# Shaping a nanobody against an anti-sigma factor antagonist

Let's begin with our target, an anti-sigma factor antagonist from Actinomycetospora, or possibly one domain of it: MHDGADRPAPDPGTVEVALRDASDGVAVVAVVGDVDAAATSAVRAGVDEAAAGARAVVLDLEEVALLASAGMTLLLEVTEDLRGRGVPLLLVAQARTVRRPLRITGLDRVLTLHDDVASARAAIDG

And here is the starting binder, a nanobody: EVQLVESGGGVVQPGGSLRLSCAASGFTLSDYNVYWYRQAAGIERELIASIIFGTIINYVDSVKGRFTISRDNSENTMYLQMNSLRAEDTGLYYCAALLHDDYDWDNDITYWGQGTLVTVSS

The two are predicted to dock like this:
Amino acid sequence: MHDGADRPAPDPGTVEVALRDASDGVAVVAVVGDVDAAATSAVRAGVDEAAAGARAVVLDLEEVALLASAGMTLLLEVTEDLRGRGVPLLLVAQARTVRRPLRITGLDRVLTLHDDVASARAAIDG
Amino acid sequence: EVQLVESGGGVVQPGGSLRLSCAASGFTLSDYNVYWYRQAAGIERELIASIIFGTIINYVDSVKGRFTISRDNSENTMYLQMNSLRAEDTGLYYCAALLHDDYDWDNDITYWGQGTLVTVSS
């Protein structure tokens, strides 16, 4: 049994989900890579973990290389779930790889998008 | 030939109802993300309702609770039920279909209808 040797085989949708900051009760979670059907459980788990004990979650999508339809469905689901728990989810989405699919599907009118982490943080107390 | 054809527009008093239809031919509507847009005079078309990724229904705030989008796959037809109509709902209503590709989001709407006019007179 080898902890370092048991990495899953890469697939086109390999994703990393990282908590960058938790100061002031605001959890900043970055998503790196492809957000497709293979990635949704990891992103959901990262958001759920960050939301525990947080007053808000900022999901930073600026390093997302691909946002598939399954990823957009996930964003809707986790936004709604966190709203029901009283923990706002704020999306940082300036990169074209994220903005364009949200715009073309019309989800940019349903989800609230911020240009950077600073503007998302400013919106939490507004 | 590929077409989307809207129907059901007309003149209605405030508080009234209309049901718009959008019949597709030449392609299978259930394979597409489907949308209703509207355009008031002098304004760009605005998205008002959608069925995306097979089952996810979205509305903009200005129509939420008053409008209902639906799809009948056996008729290859999408509908918009519009209740509690207001003067600001006046405009041309378009249906639209988008065949999405998770690897190519540079494409725009694949098919547009020609529009059906809704007039809400006060």
């Amino acid at each position: 049994m080898h902890d370092g040797a048991d990495r899953p085989a890469p697939d086109p949708g390999t994703v990393e989900v990282a908590l960058r900051d938790a100061s002031d009760g605001v959890a900043v979670v970055a998503v790196v890579g492809d957000v497709d059907a293979a990635a949704t459980s990891a992103v959901r788990a990262g958001v759920d973990e960050a939301a525990a004990g947080a007053r808000a979650v900022v999901l930073d999508l600026e390093e997302v290389a691909l946002l598939a339809s399954a990823g957009m469905t996930l964003l809707l689901e986790v936004t709604e779930d966190l709203r029901g728990r009283g923990v706002p989810l704020l999306l940082v989405a300036q990169a074209r790889t994220v903005r364009r699919p949200l715009r073309i599907t019309g989800l940019d009118r349903v989800l609230t998008l911020h240009d950077d982490v600073a503007s998302a943080r400013a919106a939490i107390d507004g | 030939e590929v077409q989307l054809v809207e129907s059901g527009g007309g003149v209605v008093q405030p508080g009234g109802s209309l049901r718009l239809s959008c019949a597709a031919s030449g392609f299978t509507l259930s394979d597409y993300n489907v949308y209703w847009y509207r355009q008031a005079a002098g304004i760009e078309r605005e998205l008002i309702a959608s069925i995306i990724f097979g089952t996810i229904i979205n509305y903009v705030d200005s129509v939420k609770g008053r409008f209902t989008i639906s799809r009948d796959n056996s008729e290859n037809t999408m509908y918009l039920q519009m209740n509690s109509l207001r003067a600001e709902d006046t405009g041309l209503y378009y249906c639209a279909a988008l065949l999405h590709d998770d690897y190519d989001w540079d494409n725009d709407i694949t098919y547009w209808g020609q529009g059906t006019l809704v007039t809400v007179s006060s």

Numbering runs sequentially along each chain, with no antibody scheme. Every structure and outcome I'll describe is a computed prediction, plausible but never verified by experiment.

The site combined a largely hydrophobic helical surface, including the target's Met72, Ile104, Thr105, Leu107 and Val110, with a loop running from Leu66 toward Ser69. Target Arg96 and Arg100 added positive charge. The binder met all this mainly through its CDR2 and CDR3 loops. In each round, a script made substitutions in the best design so far, which I'll call the current lead.

## The target's loop and hydrophobic surface

Round one was Y103G, in CDR3, where the binder's Tyr103 rested against target Leu66. Engineered into the current lead, the substitution loosened predicted binding. The model could not place this variant reliably, but glycine presumably gave up the ring's packing and made the loop floppier.

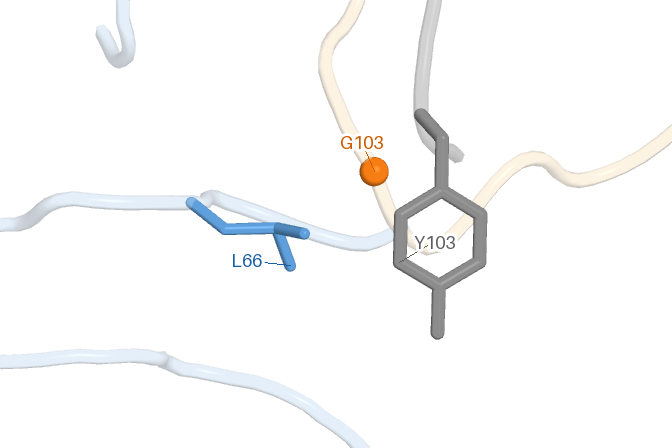
Y103G beside target Leu66, with the old side chain in gray, the new residue in orange and the target in blue. Each close-up shows one of several predicted models, with close polar atoms joined by dashes; the text follows the consensus of the predictions, so the two can differ.

Round two, I52T, moved to CDR2, where Ile52 touched target Leu107. Introducing it sharply decreased the binder's predicted affinity. No dependable pose emerged. Threonine is smaller and more polar than isoleucine, so it probably made a poor partner for a leucine.

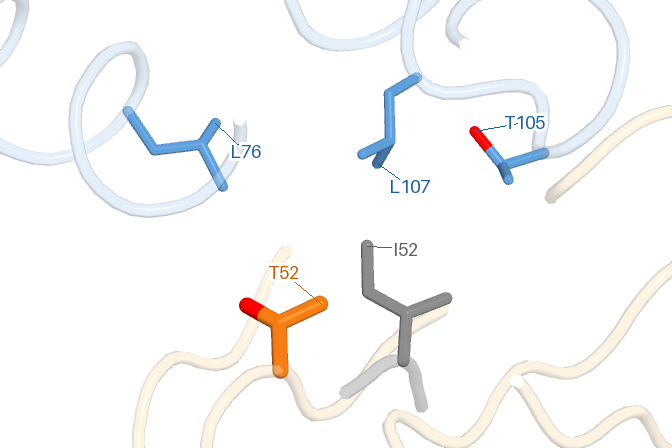
I52T with target Leu76, Thr105 and Leu107.

Round three paired N58Y in CDR2 with L98G in CDR3. The binder's Asn58 had lain against target Val110, and its Leu98 against target Ile104. Our model estimated that the pair greatly diminished binding, and it left the complex uncertain. Crowding by tyrosine or loss of the leucine's packing could each have been responsible.

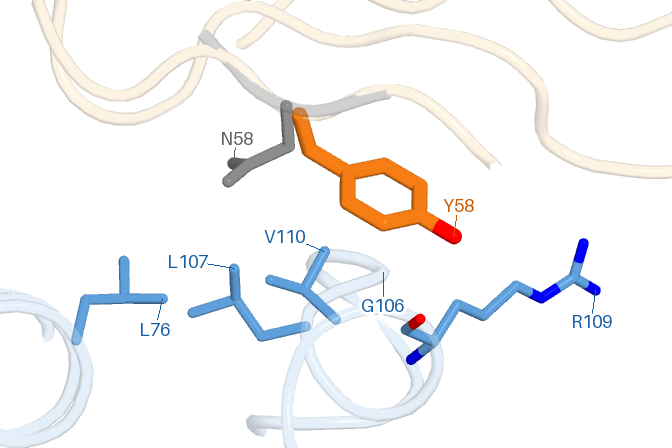
N58Y, overlaid on the earlier pose, near target Leu107, Arg109 and Val110.

## Around target Ser69 and Met72

Round four combined F53L and W105Y. Phe53, in CDR2, touched target Ser69, Met72 and Thr105. Trp105, in CDR3, lay against target Met72, Pro101, Ile104 and Thr105, hydrogen-bonded to the backbone of Leu67, and used its own backbone to bond with Arg100. Were the binder to take on both, the model said, the result would be a large loss of binding. Both side chains shrank, which may have loosened the packing, but there was no trustworthy pose to check.

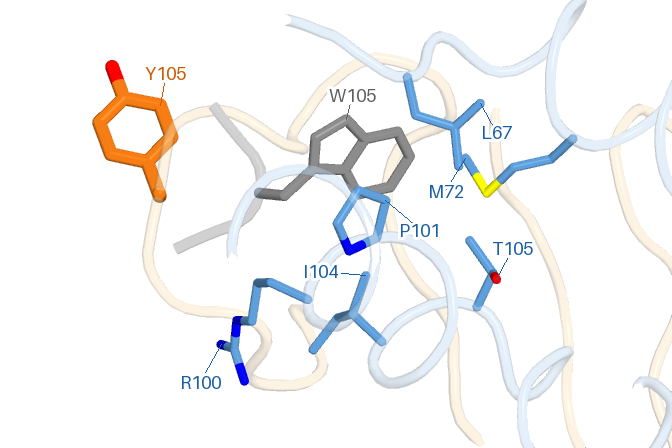
W105Y, overlaid on the earlier pose, among target Leu67, Met72, Pro101 and Ile104.

Round five tried H100Y, at a CDR3 histidine that touched target Ser69. Carrying it, the binder was improved in predicted binding over the starting design, and it became the current lead. Tyr100 still touched Ser69. Elsewhere, binder Tyr103 picked up target Arg7, while framework Val60 let go of target Arg109. The larger ring may have fitted better, though these contacts did not clearly explain the gain.

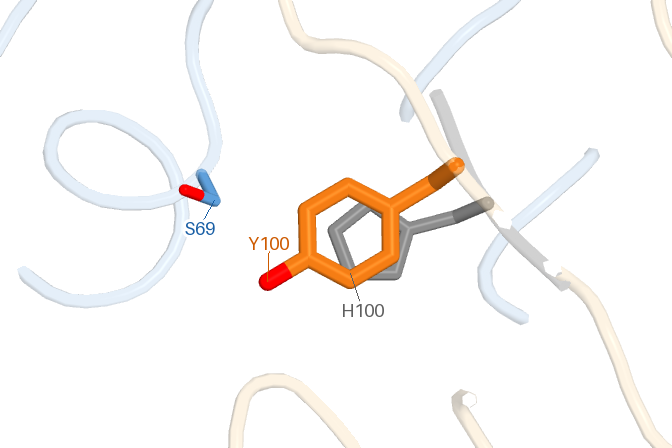
H100Y next to target Ser69.

Round six brought F53D and W105L, replacing the two binder rings that shared target Met72 and Thr105. Checked in silico, the pair looked like a major downgrade, with no convincing placement on the target. A charge beside Met72 could have been costly, although its effect could not be separated from that of the leucine.

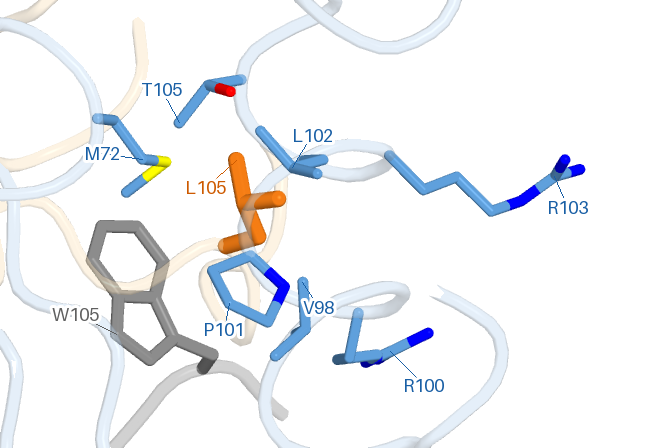
W105L, overlaid on the earlier pose, near target Met72, Arg100, Pro101 and Thr105.

Round seven made F53Y alone, adding a hydroxyl to the ring that met target Ser69, Met72 and Thr105. Engineered into the current lead, it greatly loosened modelled binding, and the pose was uncertain. I would infer a snug, nonpolar fit around phenylalanine. Losing Phe53 might therefore have been enough to explain rounds four and six.

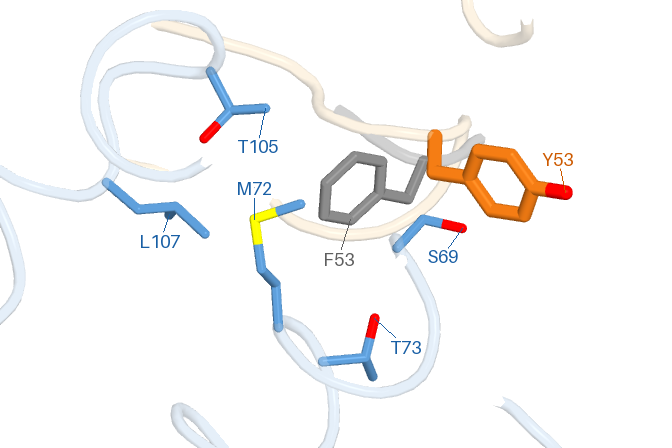
F53Y, overlaid on the earlier pose, with target Ser69, Met72, Thr73 and Thr105.

## CDR3 between target Ile104 and Leu66

Round eight was L98W, at the binder leucine that rested on target Ile104. Introducing it decreased predicted affinity. Trp98 still reached Ile104, and binder Ile52 gained target Thr105. But Tyr35, in CDR1, lost its hydrogen bond to the Ile104 backbone, and binder Asn58 and Tyr103 parted from target Val110 and Arg7, respectively. The bulky indole probably nudged the interface out of register.

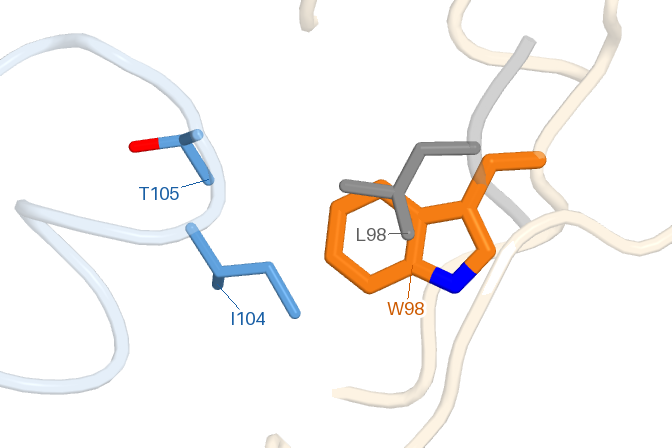
L98W beside target Ile104 and Thr105.

Round nine joined D102F with N107I. Binder Asp102 sat against target Ala68 and Ser69, hydrogen-bonding to both the backbone and side chain of the serine. Binder Asn107 only grazed target Arg100 and Ile104. Our model estimated that binding was much diminished, and offered no reliable structure. A phenylalanine side chain cannot make those hydrogen bonds, a plausible cause, though N107I may have contributed.

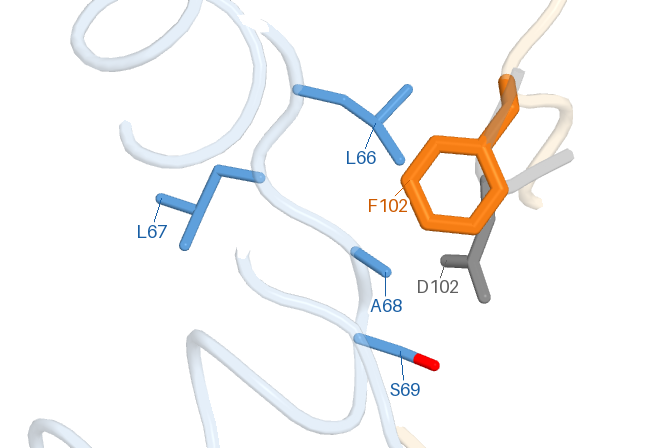
D102F, overlaid on the earlier pose, along target Leu66, Leu67, Ala68 and Ser69.

Round ten combined L98Y and D102L, altering the binder's contact with target Ile104 and its hydrogen bonding to Ser69. Were the binder to adopt them, the expected result would be a severe loss of binding. Without a credible pose, I can only suggest two familiar problems: too much bulk at position 98 and no polar group at 102.

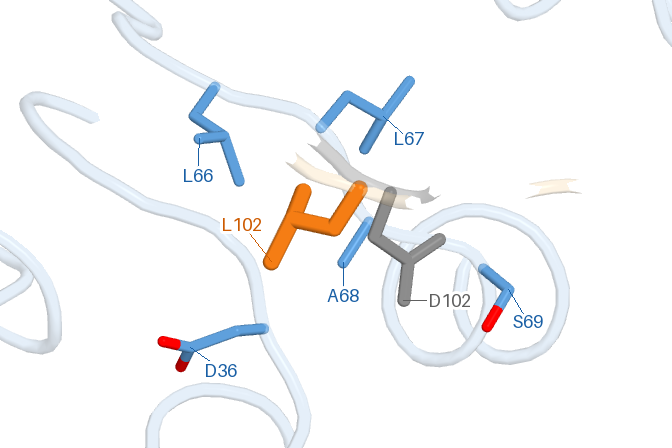
D102L with target Asp36, Leu66, Ala68 and Ser69.

Round eleven made Y100S and Y103I. Binder Tyr100 had touched target Ser69, and Tyr103 had touched target Arg7 and Leu66. Carrying both substitutions, the binder was badly impaired in predicted binding relative to the current lead. Its placement was unresolved, but removing both rings likely cost packing surface. The lead still carried only H100Y.

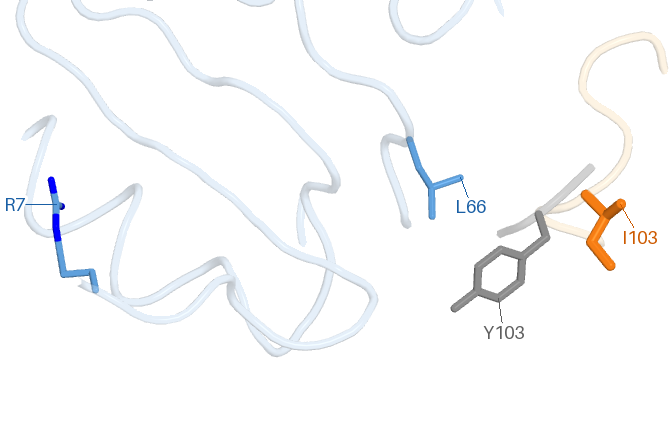
Y103I with target Arg7 and Leu66.

## Near target Val110 and Pro101

Round twelve paired N58L with W105Q. Binder Asn58 touched target Val110, while Trp105 spread over target Met72, Pro101, Ile104 and Thr105 and hydrogen-bonded with Leu67 and Arg100. Checked in silico, this looked like a major upgrade, and both substitutions joined H100Y in the current lead.

Leu58 now reached target Leu107 as well as Val110. Gln105 gave up the tryptophan's contacts and formed a hydrogen bond from its backbone to target Arg96. Binder Tyr100 shifted from target Ser69 to Met72 and Thr105, and Val60 regained target Arg109. Meanwhile, binder Tyr103 lost target Arg7, and binder Asp106 lost its backbone hydrogen bond to target Arg100.

Leucine plausibly suited its hydrophobic neighbours better than asparagine, and Tyr100 may have taken over surface that the tryptophan vacated. Because the substitutions arrived together, neither can claim the credit alone.

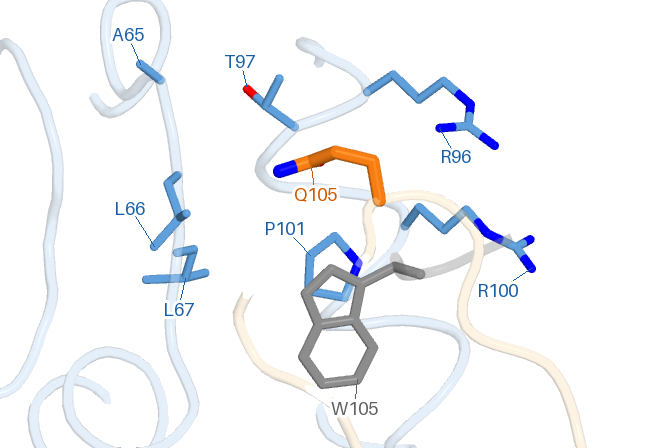
W105Q among target Leu67, Arg96, Thr97, Arg100 and Pro101.

## The stretch from target Leu66 to Ser69

Round thirteen tried Y103W, enlarging the binder ring that rested on target Leu66. Engineered into the current lead, it markedly loosened predicted binding, and no clear pose was found. Since glycine had also lost ground here, the position seemed to prefer something of tyrosine's size and shape.

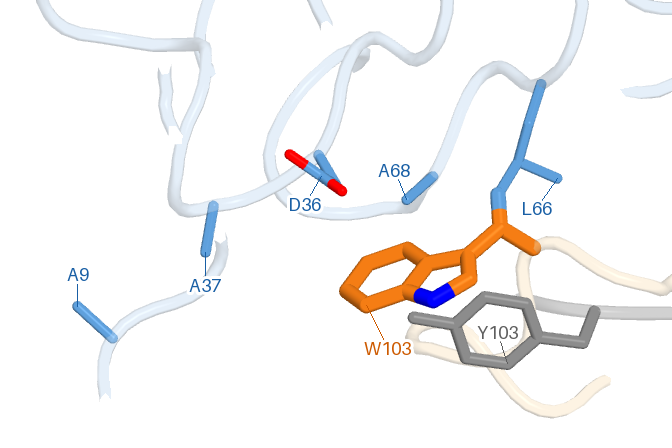
Y103W near target Asp36, Ala37, Leu66 and Ala68.

Round fourteen combined D102F with Q105W, restoring the original tryptophan. Binder Asp102 had still held target Ala68 and Ser69, and the Gln105 backbone had bonded to target Arg96. Introducing the pair steeply decreased computed affinity and left the geometry in doubt. Lost bonds to Ser69 could have sufficed, so this told us little about tryptophan itself.

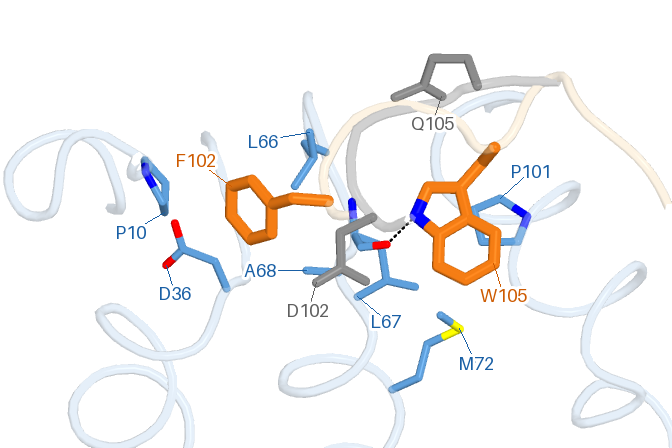
Q105W and D102F with target Leu66, Leu67, Ala68, Met72 and Pro101.

Round fifteen made D102L alone, at that same aspartate against target Ala68 and Ser69. Our model estimated that it strongly diminished binding, again without a dependable pose. Leucine is roughly similar in shape, but its side chain cannot hydrogen-bond. That pointed to the polar contacts with Ser69, in keeping with every round that replaced Asp102.

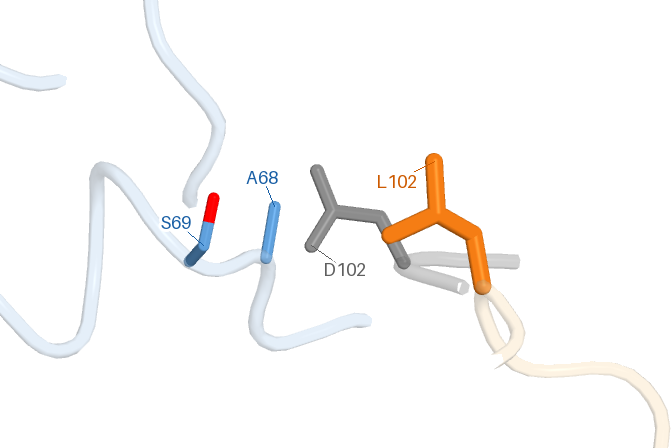
D102L beside target Ala68 and Ser69.

## The whole interface

The best design came from round twelve and carried N58L, H100Y and W105Q: EVQLVESGGGVVQPGGSLRLSCAASGFTLSDYNVYWYRQAAGIERELIASIIFGTIILYVDSVKGRFTISRDNSENTMYLQMNSLRAEDTGLYYCAALLYDDYDQDNDITYWGQGTLVTVSS

It was predicted to bind far better than the start, with moderate confidence in the modelled interface.

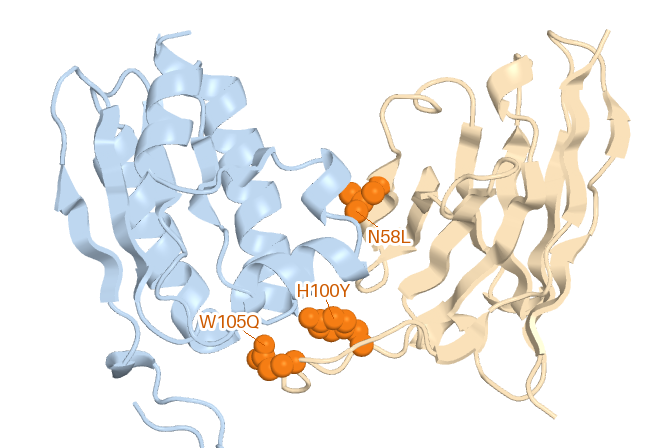
The final complex, with the target in pale blue, the binder in pale orange and the side chains changed from the start as orange spheres.

So what did this target want from a binder? The predictions favored hydrophobic side chains in CDR2: Ile52 on target Leu107, Phe53 on Met72 and Thr105, and Leu58 across Leu107 and Val110. In CDR3, they favored Leu98 on target Ile104, tyrosines at binder positions 100 and 103, and Asp102 hydrogen-bonded to target Ser69. Leu58 and Gln105 were favored as a pair, so I would keep them together.

Other polar contacts completed the modelled interface: binder Tyr35 to the backbone of target Ile104, a salt bridge from binder Asp106 to target Arg96, and the backbone of binder Asn107 to target Arg100. None was tested in isolation.

As for what to avoid in the binder, the predictions argued against added polarity at 52 or 53, a bulky ring at 98, a hydrophobic side chain at 102, and either stripping away or enlarging the tyrosine at 103.